A nanobody against an RNA 2',3'-cyclic phosphodiesterase

The surface covered by this nanobody was a stretch of strands and loops, mixing aromatic and charged side chains, on an RNA 2',3'-cyclic phosphodiesterase from an unclassified Candidatus Omnitrophota bacterium. All structures and binding effects described here came from computation rather than measurement.

The target sequence: MLLVLHFTLMYSETLRTFIAIELSEELRQELRKLQQELKQSNIDAKWVKSENIHLTLKFLGNIDLNQIEQTKNILKETSRQVKPFHLHLSGVGAFPKLDYPRVLWVGVDEGENETTEIAKRLEEDLEKIGFQKENRPFSPHLTLARIHGSKNKDKLKSLIQQTTFISKNKTYVDKVTLFKSTLTPKGSIYNIIHQQPLFIV

The starting nanobody: QVQLVESGGGLVQPGGSLRLSCAASRSISGGYEVGWYRQAPGKERESVASHLDGDPAYYADSVKGRFTISRDNAKNTVYLQMNSLKPEDTAVYYCTTLNITRLPASWGQGTQVTVSS

The predicted pose of the binder on its target:
């Protein structure tokens, strides 16, 4: 009885995971200032803690320990195909539209091609281990907030339209990271499962 | 490329209940935010409920305590349980999915809900 219960708990354990590129502290500070400006709209939103802002490459969802190990191996292979690069941020907007926003984002200009290539390779290799491949184009961006309603959406729209965001700093991207996400009453906590260095020339 | 088909709409008296279903043609796990929007005649489309897998659900103030969003990832199906319906809930209800790394968002064709005596 005890052994069967223990095996069942181990077999059913999953972690909510995603693959992302981390930002430098300097870029996180710039994004924190941008968030404070946009918060003046009083939009009803859940704001991403600035230490949690990242460039998501792939959401994996709830995966088990075996899938985690397979993903680490895929990250190792993908990293051999892409050299380190610089990431520069530009632009502020909302998905799906500024008129009924759900997600506030910051865009990527320098590093867009490299991040897209990594995302494409991950889709191909993750499909081989059973993850459904996304065929739509990858949209590199960083999430600032998730919007919960329409209160003050016109004030937010006006602030975004008046805002020109171009980051002063760049991030040197030399690794790709597998995170687990845990929801707590104080918000999401991200823990690193694995950091994979990119190929160094 | 996610196709969404809503069902379960219809005519119901005030105080009644309906359960809307939304069948997705592909997996909706792993970073998909699912949601229900509605649009009444002459009004803008508005968010009713949304759920990001692994997070708490969000509800518009006008439906809190009456509506419940849920999903069954194994069946690729999203549900909206609507209780204590009011005439002001009359609208076309749309299912939507959004994976923020992959645009555009997907929308269903809508299902009519009419609350009248």
């Amino acid at each position: 009885m005890l052994l069967v219960l223990h095996f069942t708990l181990m077999y059913s354990e999953t972690l909510r995971t995603f693959i992302a590129i981390e930002l430098s502290e300097e870029l996180r500070q710039e994004l924190r200032k941008l968030q404070q400006e946009l918060k003046q709209s009083n939009i009803d939103a859940k704001w991403v803690k600035s230490e949690n802002i990242h460039l998501t490459l792939k959401f994996l969802g709830n995966i088990d320990l075996n899938q985690i190990e397979q993903t680490k191996n895929i990250l190792k292979e993908t990293s051999r195909q892409v050299k380190p690069f610089h990431l520069h941020l530009s632009g502020v907007g909302a998905f799906p539209k500024l008129d009924y926003p759900r997600v506030l984002w910051v865009g990527v200009d320098e590093g867009e091609n490299e991040t897209t290539e990594i995302a494409k390779r991950l889709e191909e290799d993750l499909e081989k281990i059973g993850f459904q491949k996304e065929n739509r184009p990858f949209s590199p961006h960083l999430t600032l907030a998730r919007i919960h309603g329409s209160k003050n959406k016109d004030k937010l729209k006006s602030l975004i339209q008046q805002t020109t965001f171009i980051s002063k700093n760049k991030t040197y991207v030399d690794k790709v990271t597998l995170f687990k996400s845990t929801l707590t009453p104080k918000g999401s906590i991200y823990n690193i499962i694995h950091q994979q260095p990119l190929f160094i020339v | 490329q996610v196709q969404l088909v809503e069902s379960g709409g219809g005519l119901v008296q005030p105080g009644g209940s309906l359960r809307l279903s939304c069948a997705a043609s592909r997996s909706i796990s792993g970073g998909y935010e699912v949601g229900w929007y509605r649009q009444a005649p002459g009004k803008e489309r508005e968010s009713v409920a949304s759920h990001l897998d692994g997070d708490p659900a969000y509800y518009a103030d006008s439906v809190k305590g009456r509506f419940t969003i849920s999903r069954d990832n194994a069946k690729n199906t999203v549900y909206l349980q609507m209780n204590s319906l009011k005439p002001e809930d009359t609208a076309v209800y749309y299912c939507t999915t959004l994976n923020i790394t992959r645009l555009p968002a997907s929308w269903g064709q809508g299902t009519q809900v009419t609350v009248s005596s």

Residues are numbered sequentially along each chain, without an antibody numbering scheme. At the start, the binder's CDR3 lay against the target's Phe59, Phe95 and Phe138, while CDR1 reached Gln132 and CDR2 approached Arg146. Each mutant was built on the baseline, meaning the best design so far.

The first mutant put arginine in place of Asn99, glutamine in place of Arg102 and glutamate in place of Pro104, all in the binder's CDR3. Binding-wise, it was predicted to be greatly improved. Asn99 had only grazed the target, whereas Arg99 formed a salt bridge with the target's Glu134, despite lying near the like-charged Lys58. Gln102 gave up a salt bridge to the target's Glu123 but still rested on Glu134, Arg136 and Phe138. Glu104 packed on that same arginine, replacing a backbone hydrogen bond. Better charge matching plausibly helped, though no swap could be credited alone. All three entered the baseline.

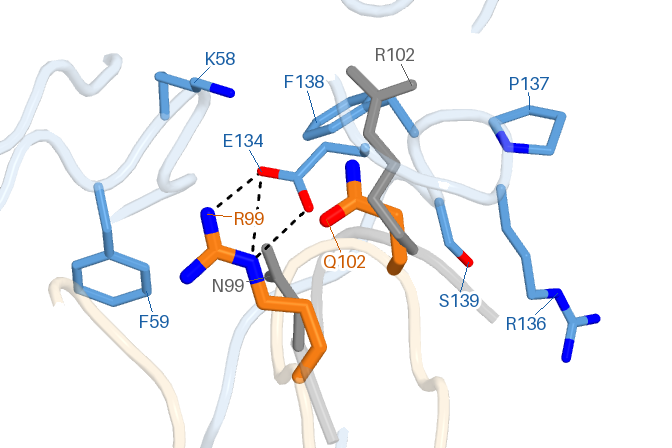
Glutamine in place of Arg102 and arginine in place of Asn99 near the target's Lys58, Glu134, Arg136 and Phe138, with old side chains gray, new ones orange and target residues blue. The close-ups each come from a single predicted structure, whose polar contacts are dashed; only those that persist from model to model count as bonds in the text.

With tyrosine in place of Glu33 in CDR1 and leucine in place of Thr96 in CDR3, predicted binding was sharply diminished. Tyr33 hydrogen-bonded to the target's Arg102, but the glutamate's salt bridge to Arg146 was gone. Leucine, lacking a hydroxyl, could not keep Thr96's hydrogen bond to Arg102. These target arginines seemed to prefer the original polar partners, and the baseline stood.

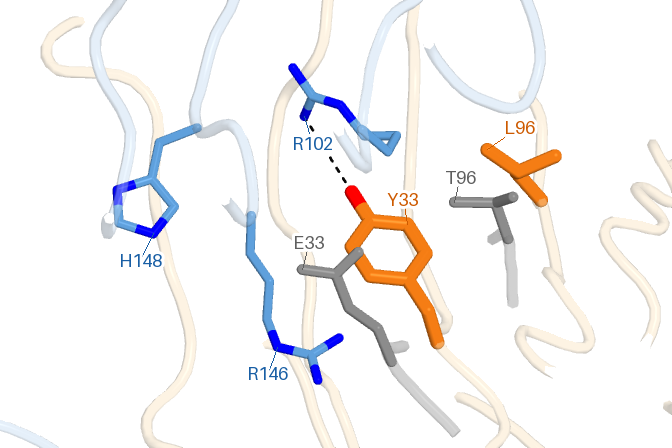
Tyrosine in place of Glu33 and leucine in place of Thr96, with the target's Arg102, Arg146 and His148.

Carrying serine in place of both Gly30 in CDR1 and Thr101 in CDR3, the binder was essentially unchanged in modelled binding. Ser30 gained packing on the target's Phe59, while Ser101 lost threonine's packing on Thr56 and Phe59 and its backbone pairing with Ser139. Gain and loss may have cancelled, and neither swap was kept.

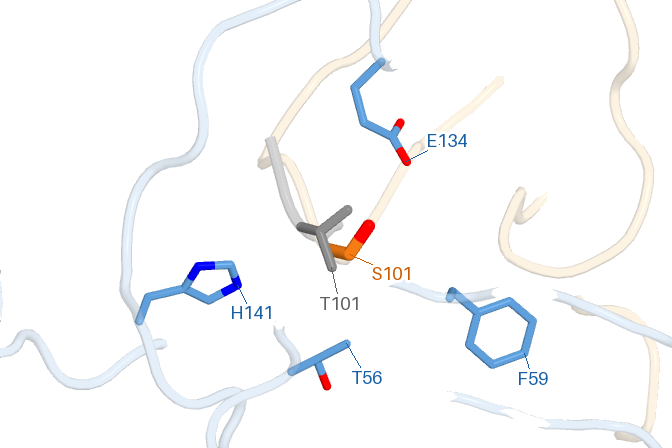
Serine in place of Thr101, with the target's Thr56, Phe59 and His141.

A mutant with histidine in place of Ser27 in CDR1 and serine in place of Leu98 in CDR3 was set against the baseline, and its computed binding was far inferior. His27 lost the backbone hydrogen bond to the target's Gln132. Leu98 had spanned the target's Phe95, Arg102 and Val103, but the small, polar serine reached only Phe95, probably leaving a greasy patch poorly covered. It was set aside.

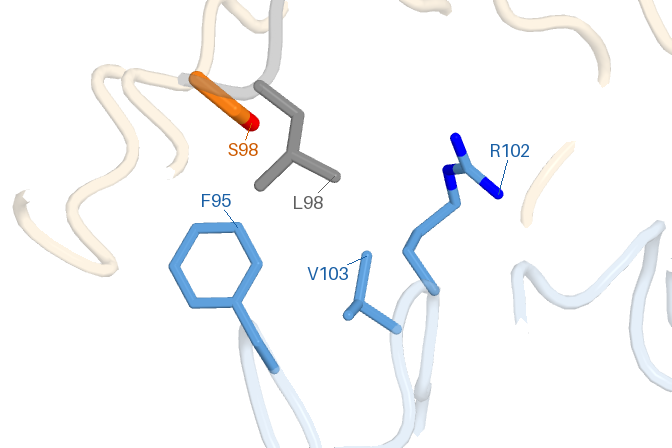
Serine in place of Leu98, with the target's Phe95, Arg102 and Val103.

Arginine in place of Glu33, methionine in place of Leu98 and lysine in place of Glu104 together made the expected binding much weaker. The complex could not be modelled reliably, so the new contacts were unknown and the baseline remained. The glutamates had faced the target's Arg146 and Arg136, making charge repulsion a reasonable suspicion.

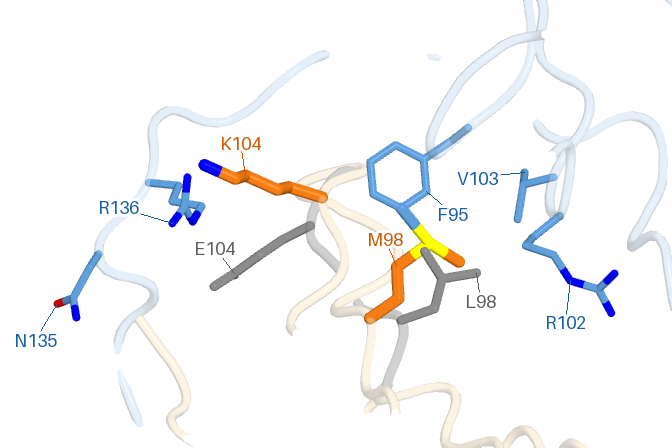
Methionine in place of Leu98 and lysine in place of Glu104, with the target's Phe95, Val103 and Arg136.

Aspartate in place of Leu98 with glutamine in place of Leu103 seemed, in the predictions, highly unfavorable to binding. Again no trustworthy arrangement emerged, and the swaps were dropped. Both CDR3 leucines had covered the target's Phe95 and Val103, where polar groups would presumably shed water with little in return.

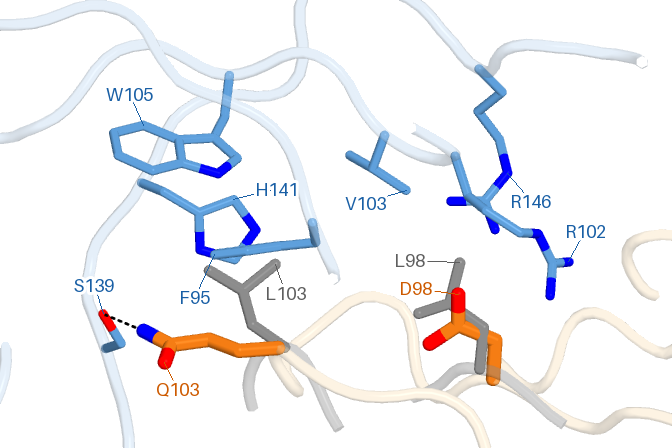
Glutamine in place of Leu103 and aspartate in place of Leu98, with the target's Phe95, Val103 and His141.

The next mutant combined phenylalanine in place of Asp55 in CDR2, aspartate in place of Leu98 and tryptophan in place of Gln102. Its predicted binding was severely impaired, and its position on the target was uncertain. Phenylalanine could not reproduce Asp55's side-chain hydrogen bonding to the target's Ser188, and tryptophan may have crowded Phe138, but the recurring Asp98 was also a suspect. None was retained.

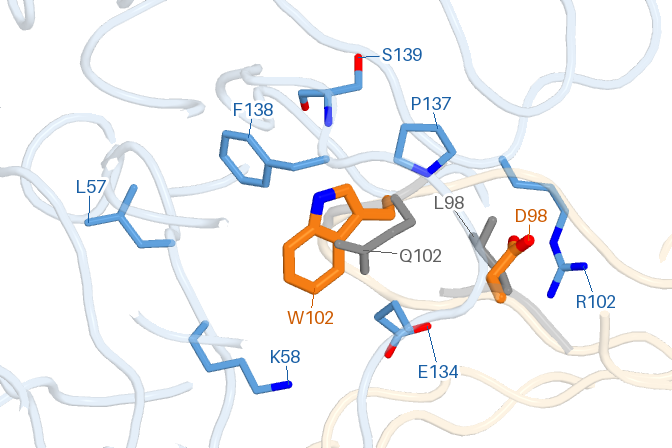
Tryptophan in place of Gln102 and aspartate in place of Leu98, with the target's Arg102, Glu134 and Phe138.

With glycine in place of Leu52 in CDR2 and alanine in place of Leu103, computed binding was preserved. Gly52 lost the packing on the target's Arg146, and Ala103 kept Phe95 while releasing Val103, Ser139 and His141. Those contacts apparently mattered less than they looked. The baseline did not change.

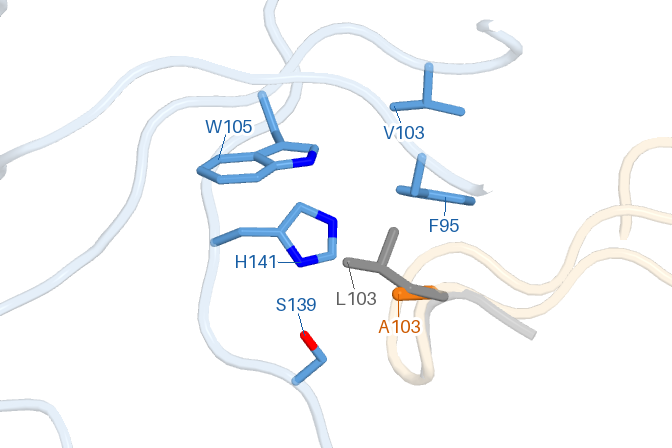
Alanine in place of Leu103, with the target's Phe95, Val103, Ser139 and His141.

Carrying glutamine in place of Leu98 and glutamate in place of Gln102, the binder was greatly impaired in predicted binding. Gln98 held only the target's Phe95, and Glu102 brought a negative charge close to the target's Glu134. The binder shifted, and its Arg26 lost hydrogen bonds to Gln132 and Asn135. Lost packing and repulsion could both have contributed, and the pair was discarded.

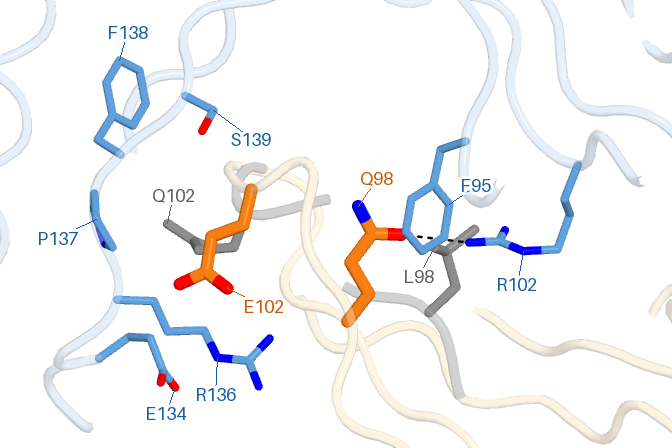
Glutamate in place of Gln102 and glutamine in place of Leu98, with the target's Phe95, Glu134 and Arg136.

Tryptophan in place of Glu33, threonine in place of Tyr58 in CDR2 and histidine in place of Ala105 in CDR3 gave modelled binding far inferior to the baseline's. Thr58 still met the target's His148, and His105 added Pro96 to its Phe95 contact. Trp33, however, merely brushed the target's Arg102 and forfeited the Arg146 salt bridge, while the binder's Thr96 and Ile100 lost hydrogen bonds. These losses probably dominated, and nothing was carried forward.

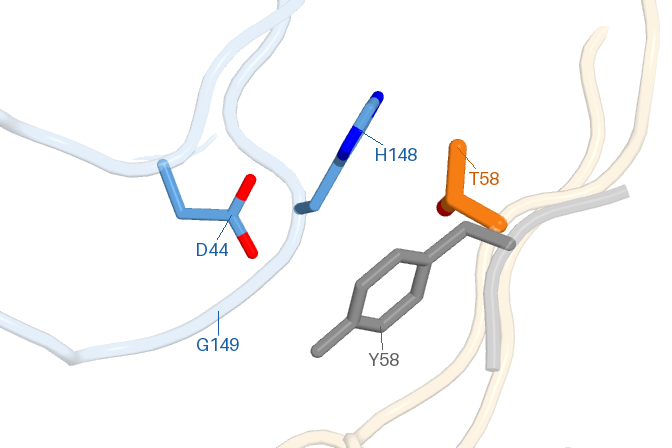
Threonine in place of Tyr58, with the target's Asp44, His148 and Gly149.

In terms of expected binding, phenylalanine in place of Asp53 with asparagine in place of Asp55 left the binder far behind the baseline. Phe53 traded a backbone hydrogen bond to the target's Arg16 for packing, and Asn55 lost the hydrogen bond to Ser188. Removing negative charge from CDR2 near the target's Arg16 and Arg146 was plausibly costly, and both aspartates stayed.

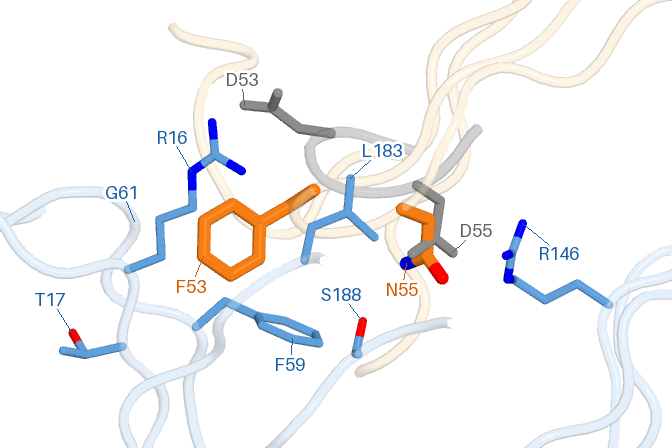
Asparagine in place of Asp55 and phenylalanine in place of Asp53, with the target's Arg16, Arg146 and Ser188.

Leucine in place of Ile100 with glutamate in place of Ala105 appeared favorable to predicted binding. Leu100 kept the backbone hydrogen bond to the target's His141 and added packing on Phe59 and Arg146, perhaps because leucine branches farther from the backbone. Glu105 kept the target's Phe95, reached Pro96 and formed a salt bridge with Arg102. Either swap might explain the gain, and both joined the baseline.

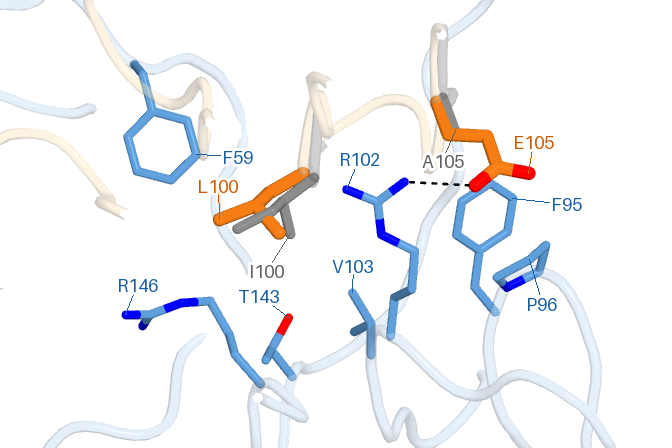
Leucine in place of Ile100 and glutamate in place of Ala105, with the target's Phe59, Phe95, Arg102 and Arg146.

Binding-wise, the mutant with leucine in place of Arg26 and phenylalanine in place of Gly30 was computed to match the new baseline. Leu26 surrendered hydrogen bonds to the target's Gln132, Lys133 and Asn135, while Phe30 settled against Phe59 and Gly61. Aromatic packing may have offset the polar losses in CDR1, but neither swap was adopted.

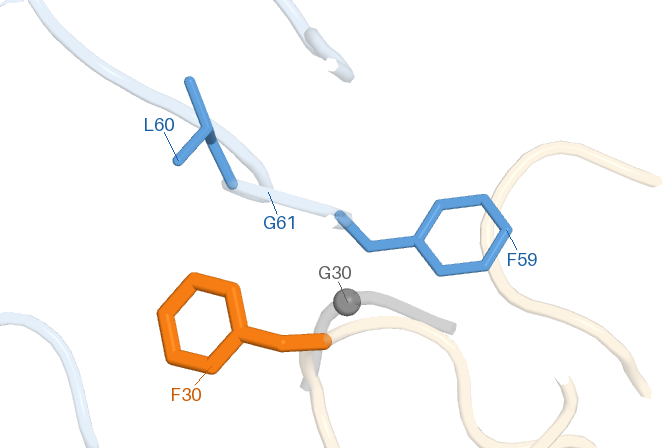
Phenylalanine in place of Gly30, with the target's Phe59, Leu60 and Gly61.

With isoleucine in place of Leu98 and valine in place of Thr101, predicted binding was about the same. Ile98 left the target's Phe95 but held Arg102 and Val103. Val101 kept threonine's packing on Thr56, Phe59 and Phe138 without the Ser139 backbone pairing, suggesting that the hydroxyl was dispensable. The baseline was retained.

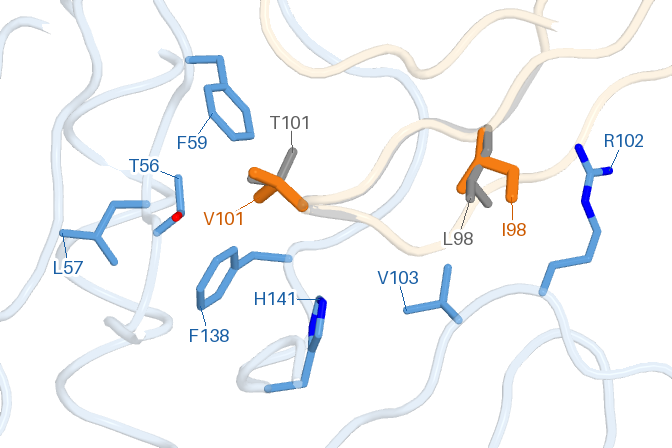
Valine in place of Thr101 and isoleucine in place of Leu98, with the target's Phe59, Arg102, Val103 and Phe138.

Carrying those same two swaps plus proline in place of Ala57 in CDR2, the binder was again level with the baseline in modelled binding. Ile98 and Val101 packed as before, and neither alanine nor proline at 57 touched the target consistently, which probably explained why the addition mattered little. This mutant was not kept either.

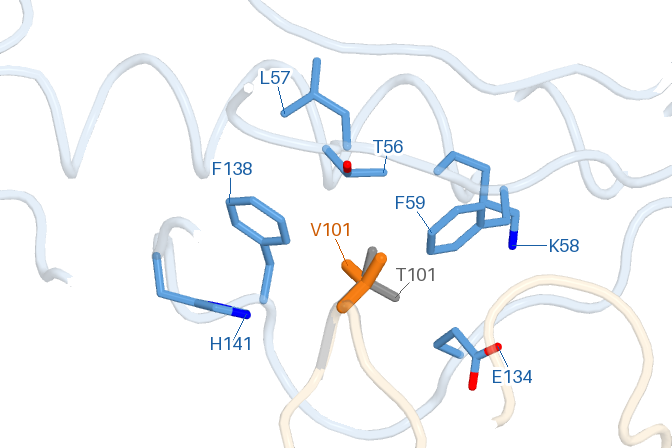
Valine in place of Thr101, with the target's Thr56, Phe59 and Phe138.

The best design overall therefore carried Arg99, Leu100, Gln102, Glu104 and Glu105, all in CDR3. Its interface was modelled with confidence, and its predicted binding far exceeded that of the start.

Its sequence: QVQLVESGGGLVQPGGSLRLSCAASRSISGGYEVGWYRQAPGKERESVASHLDGDPAYYADSVKGRFTISRDNAKNTVYLQMNSLKPEDTAVYYCTTLRLTQLEESWGQGTQVTVSS

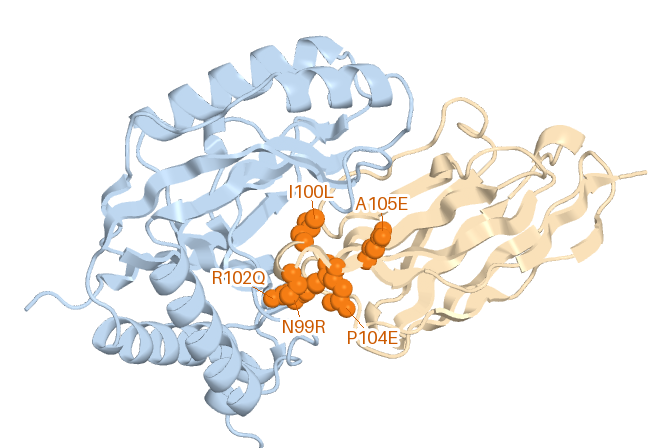
The whole final complex, with the target pale blue, the binder pale orange and the side chains that differ from the start as orange spheres.

Because swaps always came in groups, the lessons for single positions remained inferences. The predictions favored a CDR3 with branched hydrophobic side chains on the target's nonpolar patches: leucine or isoleucine at 98 over Val103, leucine at 100 and threonine or valine at 101 against Phe59. Around that core they favored complementary charges and polar groups, with the binder's Arg99 facing Glu134, neutral Gln102 beside it, Glu104 against Arg136, Thr96 and Glu105 engaging the target's Arg102, and Glu33 and Asp55 meeting Arg146. Binder positions 26, 30, 52, 57 and 103 tolerated some change. The predictions argued against polar residues at 98, an acid at 102 near the target's Glu134, and removing or reversing the negative charges that faced the target's arginines.